# Mutating a minibinder against a molybdate transport protein

The target is the molybdate transport system ATP-binding protein from Carboxydocella.

Target sequence: MLQANFYKKMPMYDLNVNFQITNEVLVIYGPSGAGKSTILHCIAGMVTPEKGLIKFGEKIFYSHKQGLQLPVRKRGIGFVFQEFALFPHLSVKENILYGMRRKGKTTVDFDEIIDILRIRPLLTSYPGSISGGEKQRVALARALVSAPDLLLMDEPMSALDWDLRKTIQRELKQMQKRWQIPMIVVTHDLQEGEYLADKMLLLEKGQQIWGRLA

Starting binder sequence: MSEAFYSLMFEEQIRVKAAEQAKNLEELIFVFKDLVSQLEELKEETTDPEEIKIIEELIEKTKEEIEKLQ

All structures here are modeled, and every effect on binding is a prediction drawn from them rather than a measurement.

1. Does the F10H variant retain, exceed or fall short of the binding of the starting design, our baseline? It is predicted to fall far short. Phe10, in the binder's first helix, rests against the target's Val72, Ile77 and Phe79, and with histidine there the binder cannot be placed reliably. This hydrophobic patch probably suits a nonpolar ring better than a smaller, polar one.

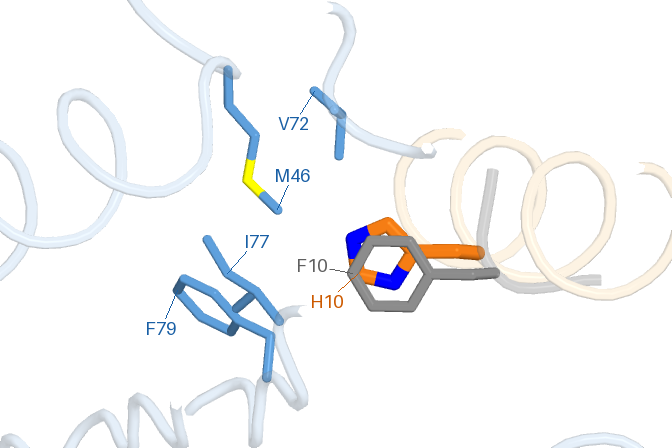
F10H beside target Met46, Val72, Ile77 and Phe79, with the old side chain gray, the new one orange and target residues blue. Dashes in these pictures mark polar contacts in a single prediction; the discussion ignores those that don't recur across predictions.

2. Does M1L+E3V bind more tightly than the baseline? No, it is predicted to bind less tightly. At the binder's N-terminus, Met1 makes a backbone hydrogen bond with target Arg102, and Glu3 forms a salt bridge with target Arg101. The variant has no dependable docking position. Valine cannot supply that charge pairing, which may matter, although the mutations are not tested separately.

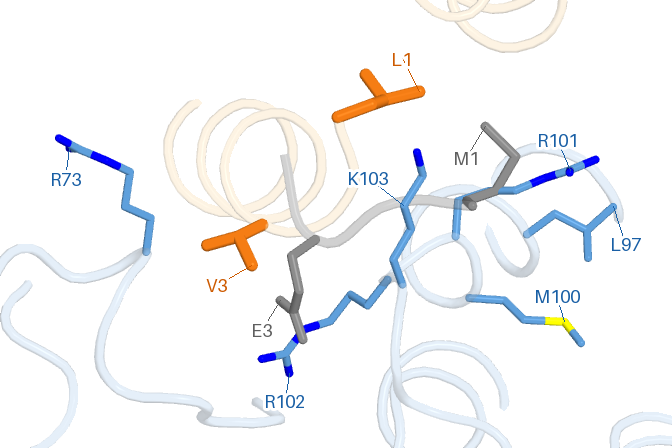
M1L+E3V, with target residues including Met100, Arg101, Arg102 and Lys103.

3. Does Q13M+K17H improve binding, or is it a liability? It greatly improves predicted binding and becomes the baseline. In the first helix, Gln13 touches target Phe87 and hydrogen-bonds to Arg142; Met13 gives up that bond but lies against the target's Phe81, Ala85, Phe87 and Arg142. His17 keeps the lysine's contacts with target Phe81 and Ala85 and adds Glu83, while contacts also shift at binder Tyr6 and Gln21. Broader packing plausibly outweighs the lost hydrogen bonding, but neither mutation can take the credit alone.

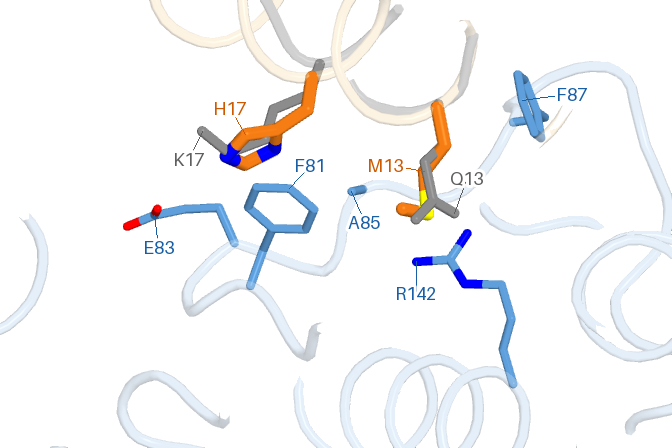
Q13M+K17H among target Phe81, Glu83, Ala85, Phe87 and Arg142.

4. Is H17R bad news for binding? Yes, predicted binding suffers. Arginine still meets target Phe81 and Ala85 but loses the histidine's contact with Glu83, and binder Met13 slips off target Phe81. A compact ring may fit here better than a long, charged chain. Placing a positive charge near a glutamate does not guarantee a salt bridge.

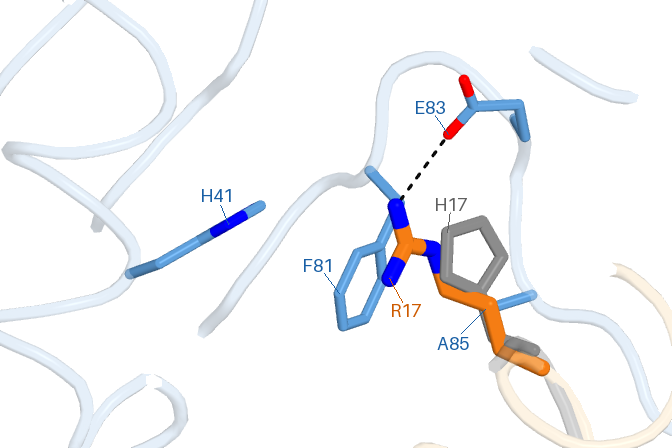
H17R with target His41, Phe81, Glu83 and Ala85.

5. Suppose M1Q+E3I is introduced: what happens to binding? It is expected to weaken sharply. Neither methionine nor glutamine at binder position 1 holds a steady contact, and Glu3 only grazes target Arg101 and Arg102, a touch that isoleucine loses. Removing a negative charge near these arginines may hurt, but the contacts, including shifts at binder Tyr6 and Lys61, do not explain so large a drop.

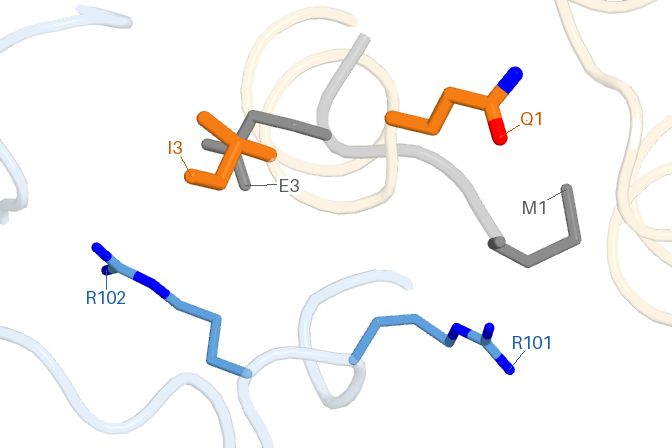
M1Q+E3I with target Arg101 and Arg102.

6. Should we expect E3D+K61N to keep, gain or lose binding? It is predicted to lose binding. Lys61, in the binder's third helix, lies against target Leu90 and forms a salt bridge with Glu94, whereas Asn61 only brushes target His89. Asp3 keeps its charge but loses the faint contact with the target arginines. Both replacements are shorter, so lost reach, along with the lost salt bridge, is a reasonable explanation.

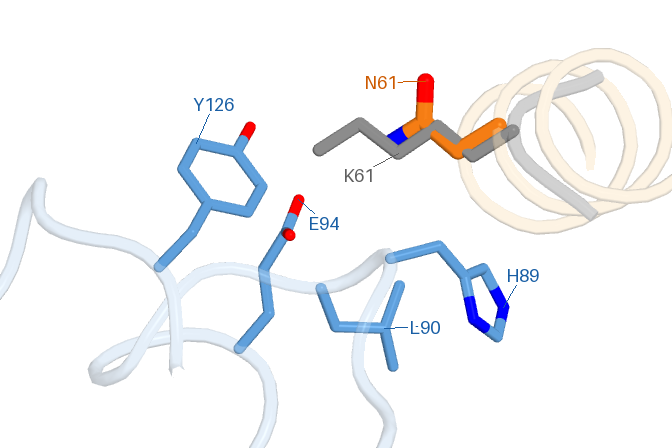
K61N with target His89, Leu90, Glu94 and Tyr126.

7. On the current baseline, does F10H retain binding, exceed it or fall short? It falls short in the prediction. Binder Phe10 sits against target Val72 and Ile77, which histidine hardly reaches. The penalty is smaller than in trial 1, but seeing it in both backgrounds supports the inference that this patch prefers a hydrophobic partner.

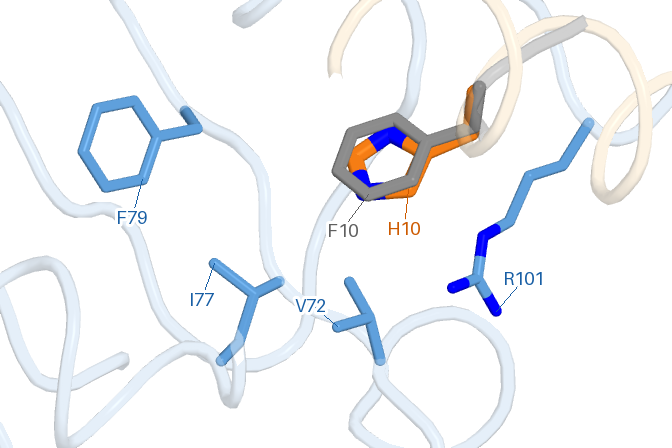
F10H with target Val72, Ile77, Phe79 and Arg101.

8. Does H17V+K61N hold the target more tightly than the baseline does? No, far less tightly, according to the prediction. Val17 keeps target Phe81 and Ala85 but misses Glu83. Asn61 trades the lysine's contact with target Leu90 and salt bridge to Glu94 for glancing touches on His89 and Glu94. Losses on separate helices probably add up, despite a regained hydrogen bond from binder Gln21 to target Glu83.

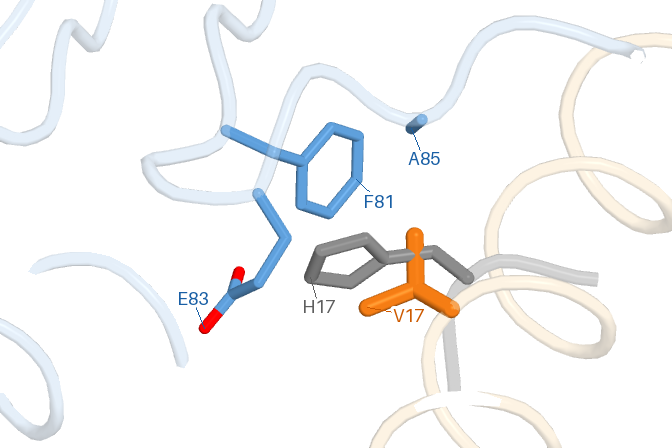
H17V with target Phe81, Glu83 and Ala85.

9. Is L35M an improvement or a liability? It improves predicted binding and joins the baseline. Leu35, in the binder's second helix, has no lasting contact with the target, while methionine reaches target Phe87. Its longer, flexible side chain seems to extend the hydrophobic cover over a ring that the first helix already engages.

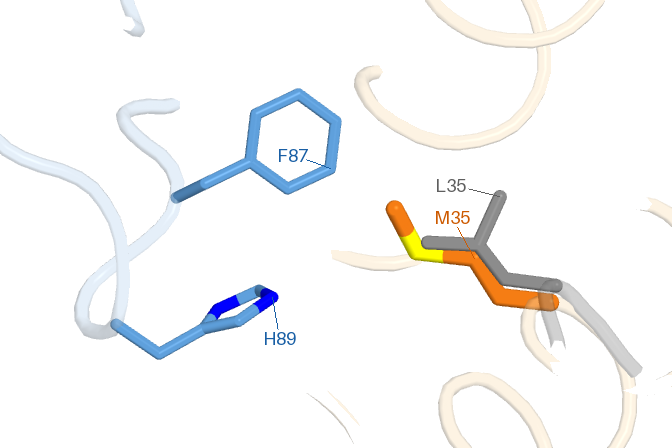
L35M with target Phe87 and His89.

10. Does E11D spell trouble? No, predicted binding is about the same, and the baseline keeps Glu11. At this first-helix position, glutamate and aspartate both lie against target Arg73 and form a salt bridge with it. The flexible arginine can apparently accommodate either length of acidic side chain.

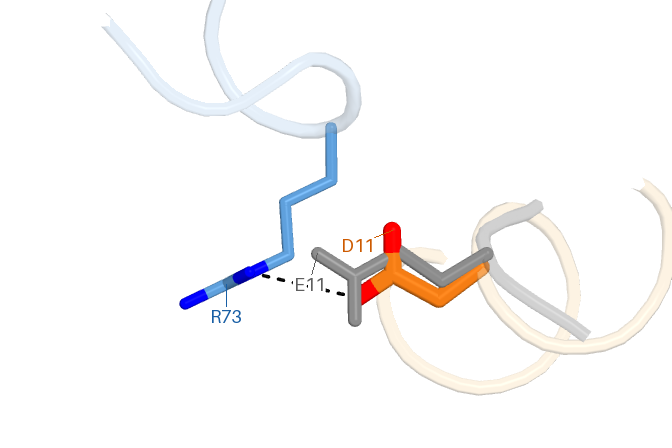
E11D with target Arg73.

11. What happens if the binder carries F10A+L58A? Binding is expected to weaken greatly. In the baseline, Phe10 touches target Val72, and Leu58 in the third helix meets target Leu90 and Tyr98. With both cut back to alanine, no trustworthy bound arrangement emerges. Methyl groups are probably too small to fill these hydrophobic sites, though each mutation's share is unknown.

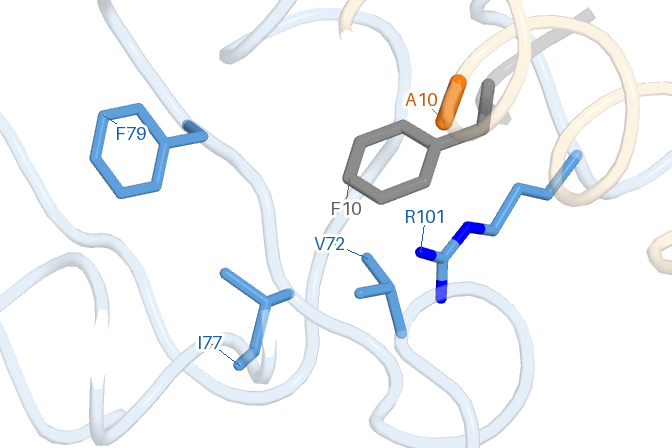
F10A with target Val72, Ile77, Phe79 and Arg101.

12. Is I14Y+E65K likely to keep, gain or lose binding? The prediction is a loss. Ile14, in the first helix, contacts target Met46 and Val72; tyrosine keeps Met46 but exchanges Val72 for Phe81. Binder position 65, in the third helix, touches target His89 as either glutamate or lysine. The bulkier ring or the reversed charge could be responsible, and the contacts do not settle which.

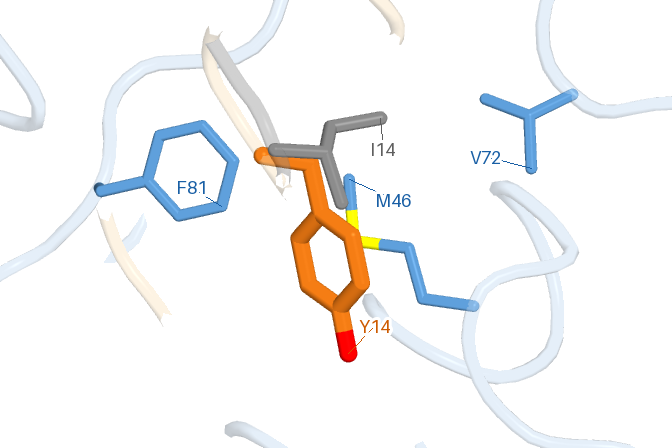
I14Y with target Met46, Val72 and Phe81.

13. Does I14H+I54T match, exceed or fall short of the baseline? Its computed binding falls far short. His14 keeps target Met46 but loses Val72, while Thr54 in the third helix still meets target Tyr98 with a smaller, more polar side chain. Binder Tyr6 also loses its hold on target Met100, and binder Glu11 its salt bridge to Arg73. Both replacements of Ile14 give up Val72, hinting that an aliphatic side chain fits best, although neither is tested alone.

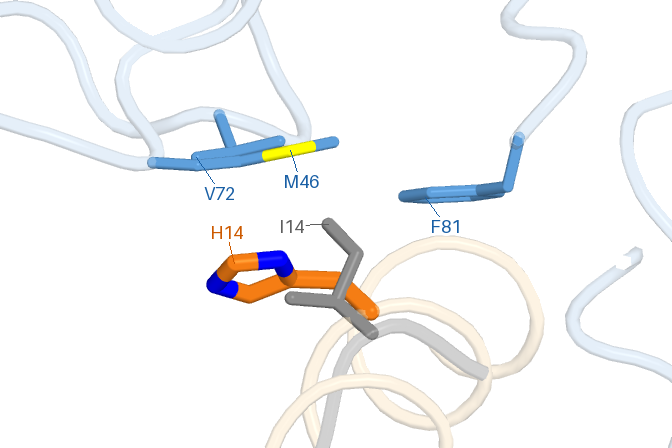
I14H with target Met46, Val72 and Phe81.

14. Does Y6Q+M13N bind more tightly than the baseline? No, it is predicted to bind much less tightly. In the first helix, Gln6 preserves the tyrosine's contacts with target Met100 and Arg101 but loses Tyr98. Asn13 still touches target Phe87 but replaces the methionine's packing against Ala85 and Arg142 with hydrogen bonds, and binder Glu12 leaves Phe87. The new bonds probably cannot repay the lost nonpolar contact, since polar groups must shed water to form them.

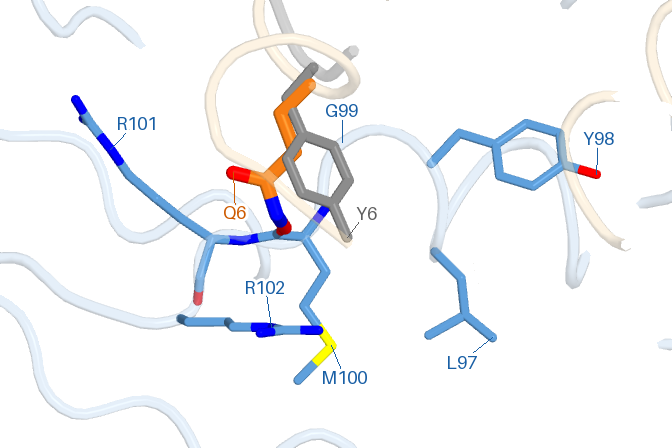
Y6Q with target residues including Tyr98, Gly99, Met100 and Arg101.

15. Does Q21Y help binding, or is it a liability? It is a large predicted liability. Glutamine and tyrosine both contact target Glu83 from the first helix. Elsewhere, binder Met13 loses target Ala85, and binder Tyr6 loses its hydrogen bond to the backbone of target Met100. The bulky ring may nudge the whole helix, since the local contact alone does not explain the result.

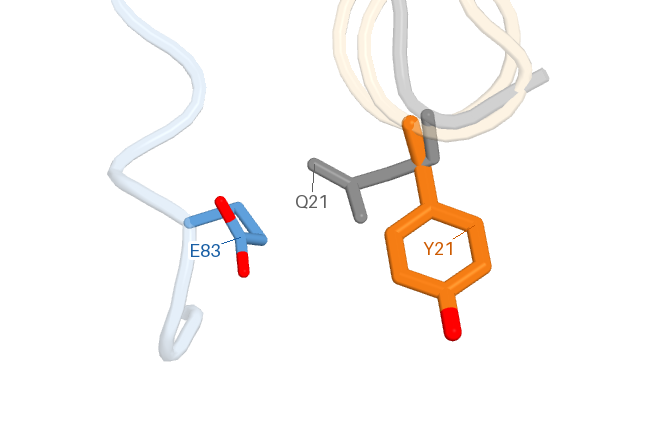
Q21Y with target Glu83.

16. Is F32S+T62L bad news? Yes, predicted binding suffers badly. Phe32, in the second helix, leans on target Pro88 and His89, and Thr62, in the third, hydrogen-bonds to that same histidine. The variant's position on the target is uncertain. Serine lacks the ring and leucine lacks the hydroxyl, so together they probably undo the grip on this target loop.

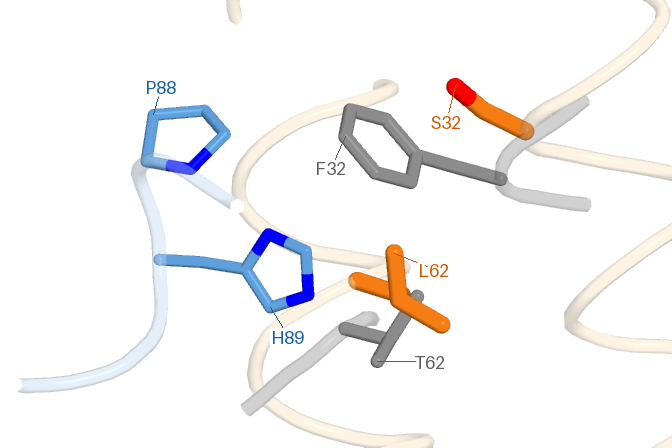
F32S+T62L with target Pro88 and His89.

17. Suppose the binder takes on S7D+E11D: how does binding respond? It is predicted to improve, and the pair enters the baseline. Asp7, in the first helix, keeps the serine's contact with target Arg73 and adds a salt bridge to Lys74. Asp11 preserves the bridge to Arg73, which binder Phe10 now touches too. Because E11D alone is neutral in trial 10, the gain likely comes from S7D, at least alongside Asp11.

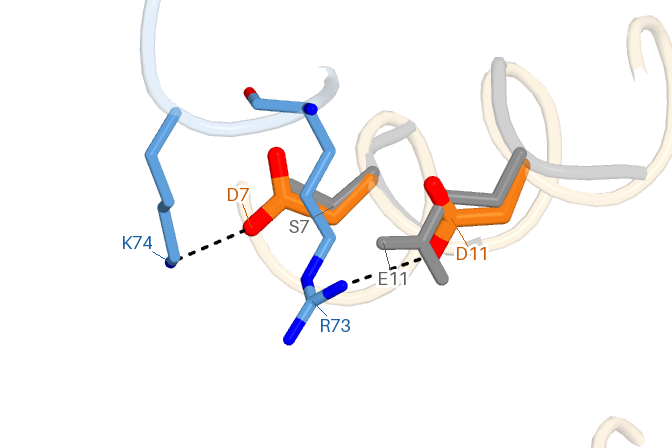
S7D+E11D with target Arg73 and Lys74.

The best design overall carries S7D+E11D+Q13M+K17H+L35M. Its interface is modeled with confidence, and it is predicted to bind far better than the starting design.

Final binder sequence: MSEAFYDLMFDEMIRVHAAEQAKNLEELIFVFKDMVSQLEELKEETTDPEEIKIIEELIEKTKEEIEKLQ

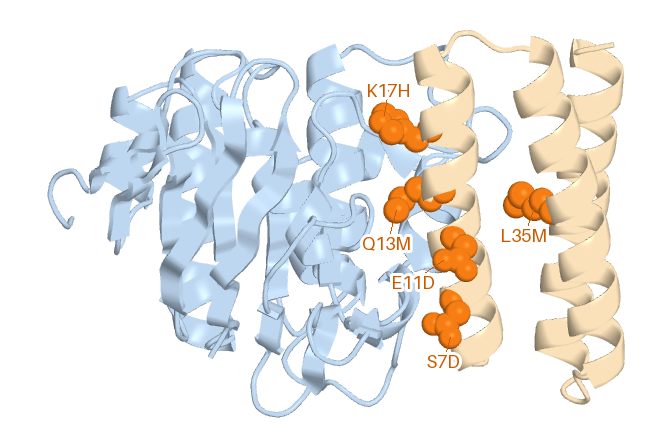
The whole final complex, with the target pale blue, the binder pale orange and side chains that differ from the start as orange spheres.

What does this target want from a binder? The predictions favor a largely hydrophobic face on the first helix: Phe10 against target Val72 and Ile77, Ile14 against Met46 and Val72, and Met13 across Phe81, Ala85 and Phe87. Rings flank this face, with binder Tyr6 beside target Tyr98 and binder His17 reaching target Glu83. The other helices add nonpolar support, placing Met35 on target Phe87, Phe32 on Pro88 and His89, and Ile54 and Leu58 on Tyr98.

Around that core, the predictions favor complementary polar groups: acidic side chains at binder positions 7 and 11 for target Lys74 and Arg73, Glu3 for target Arg101, Lys61 for target Glu94, and the hydroxyl of Thr62 for target His89. Many of these preferences rest on paired mutations, so they are less certain individually. The predictions argue against shrinking the hydrophobic residues or making them polar, removing the charge partners, and placing arginine at binder position 17 or tyrosine at position 21.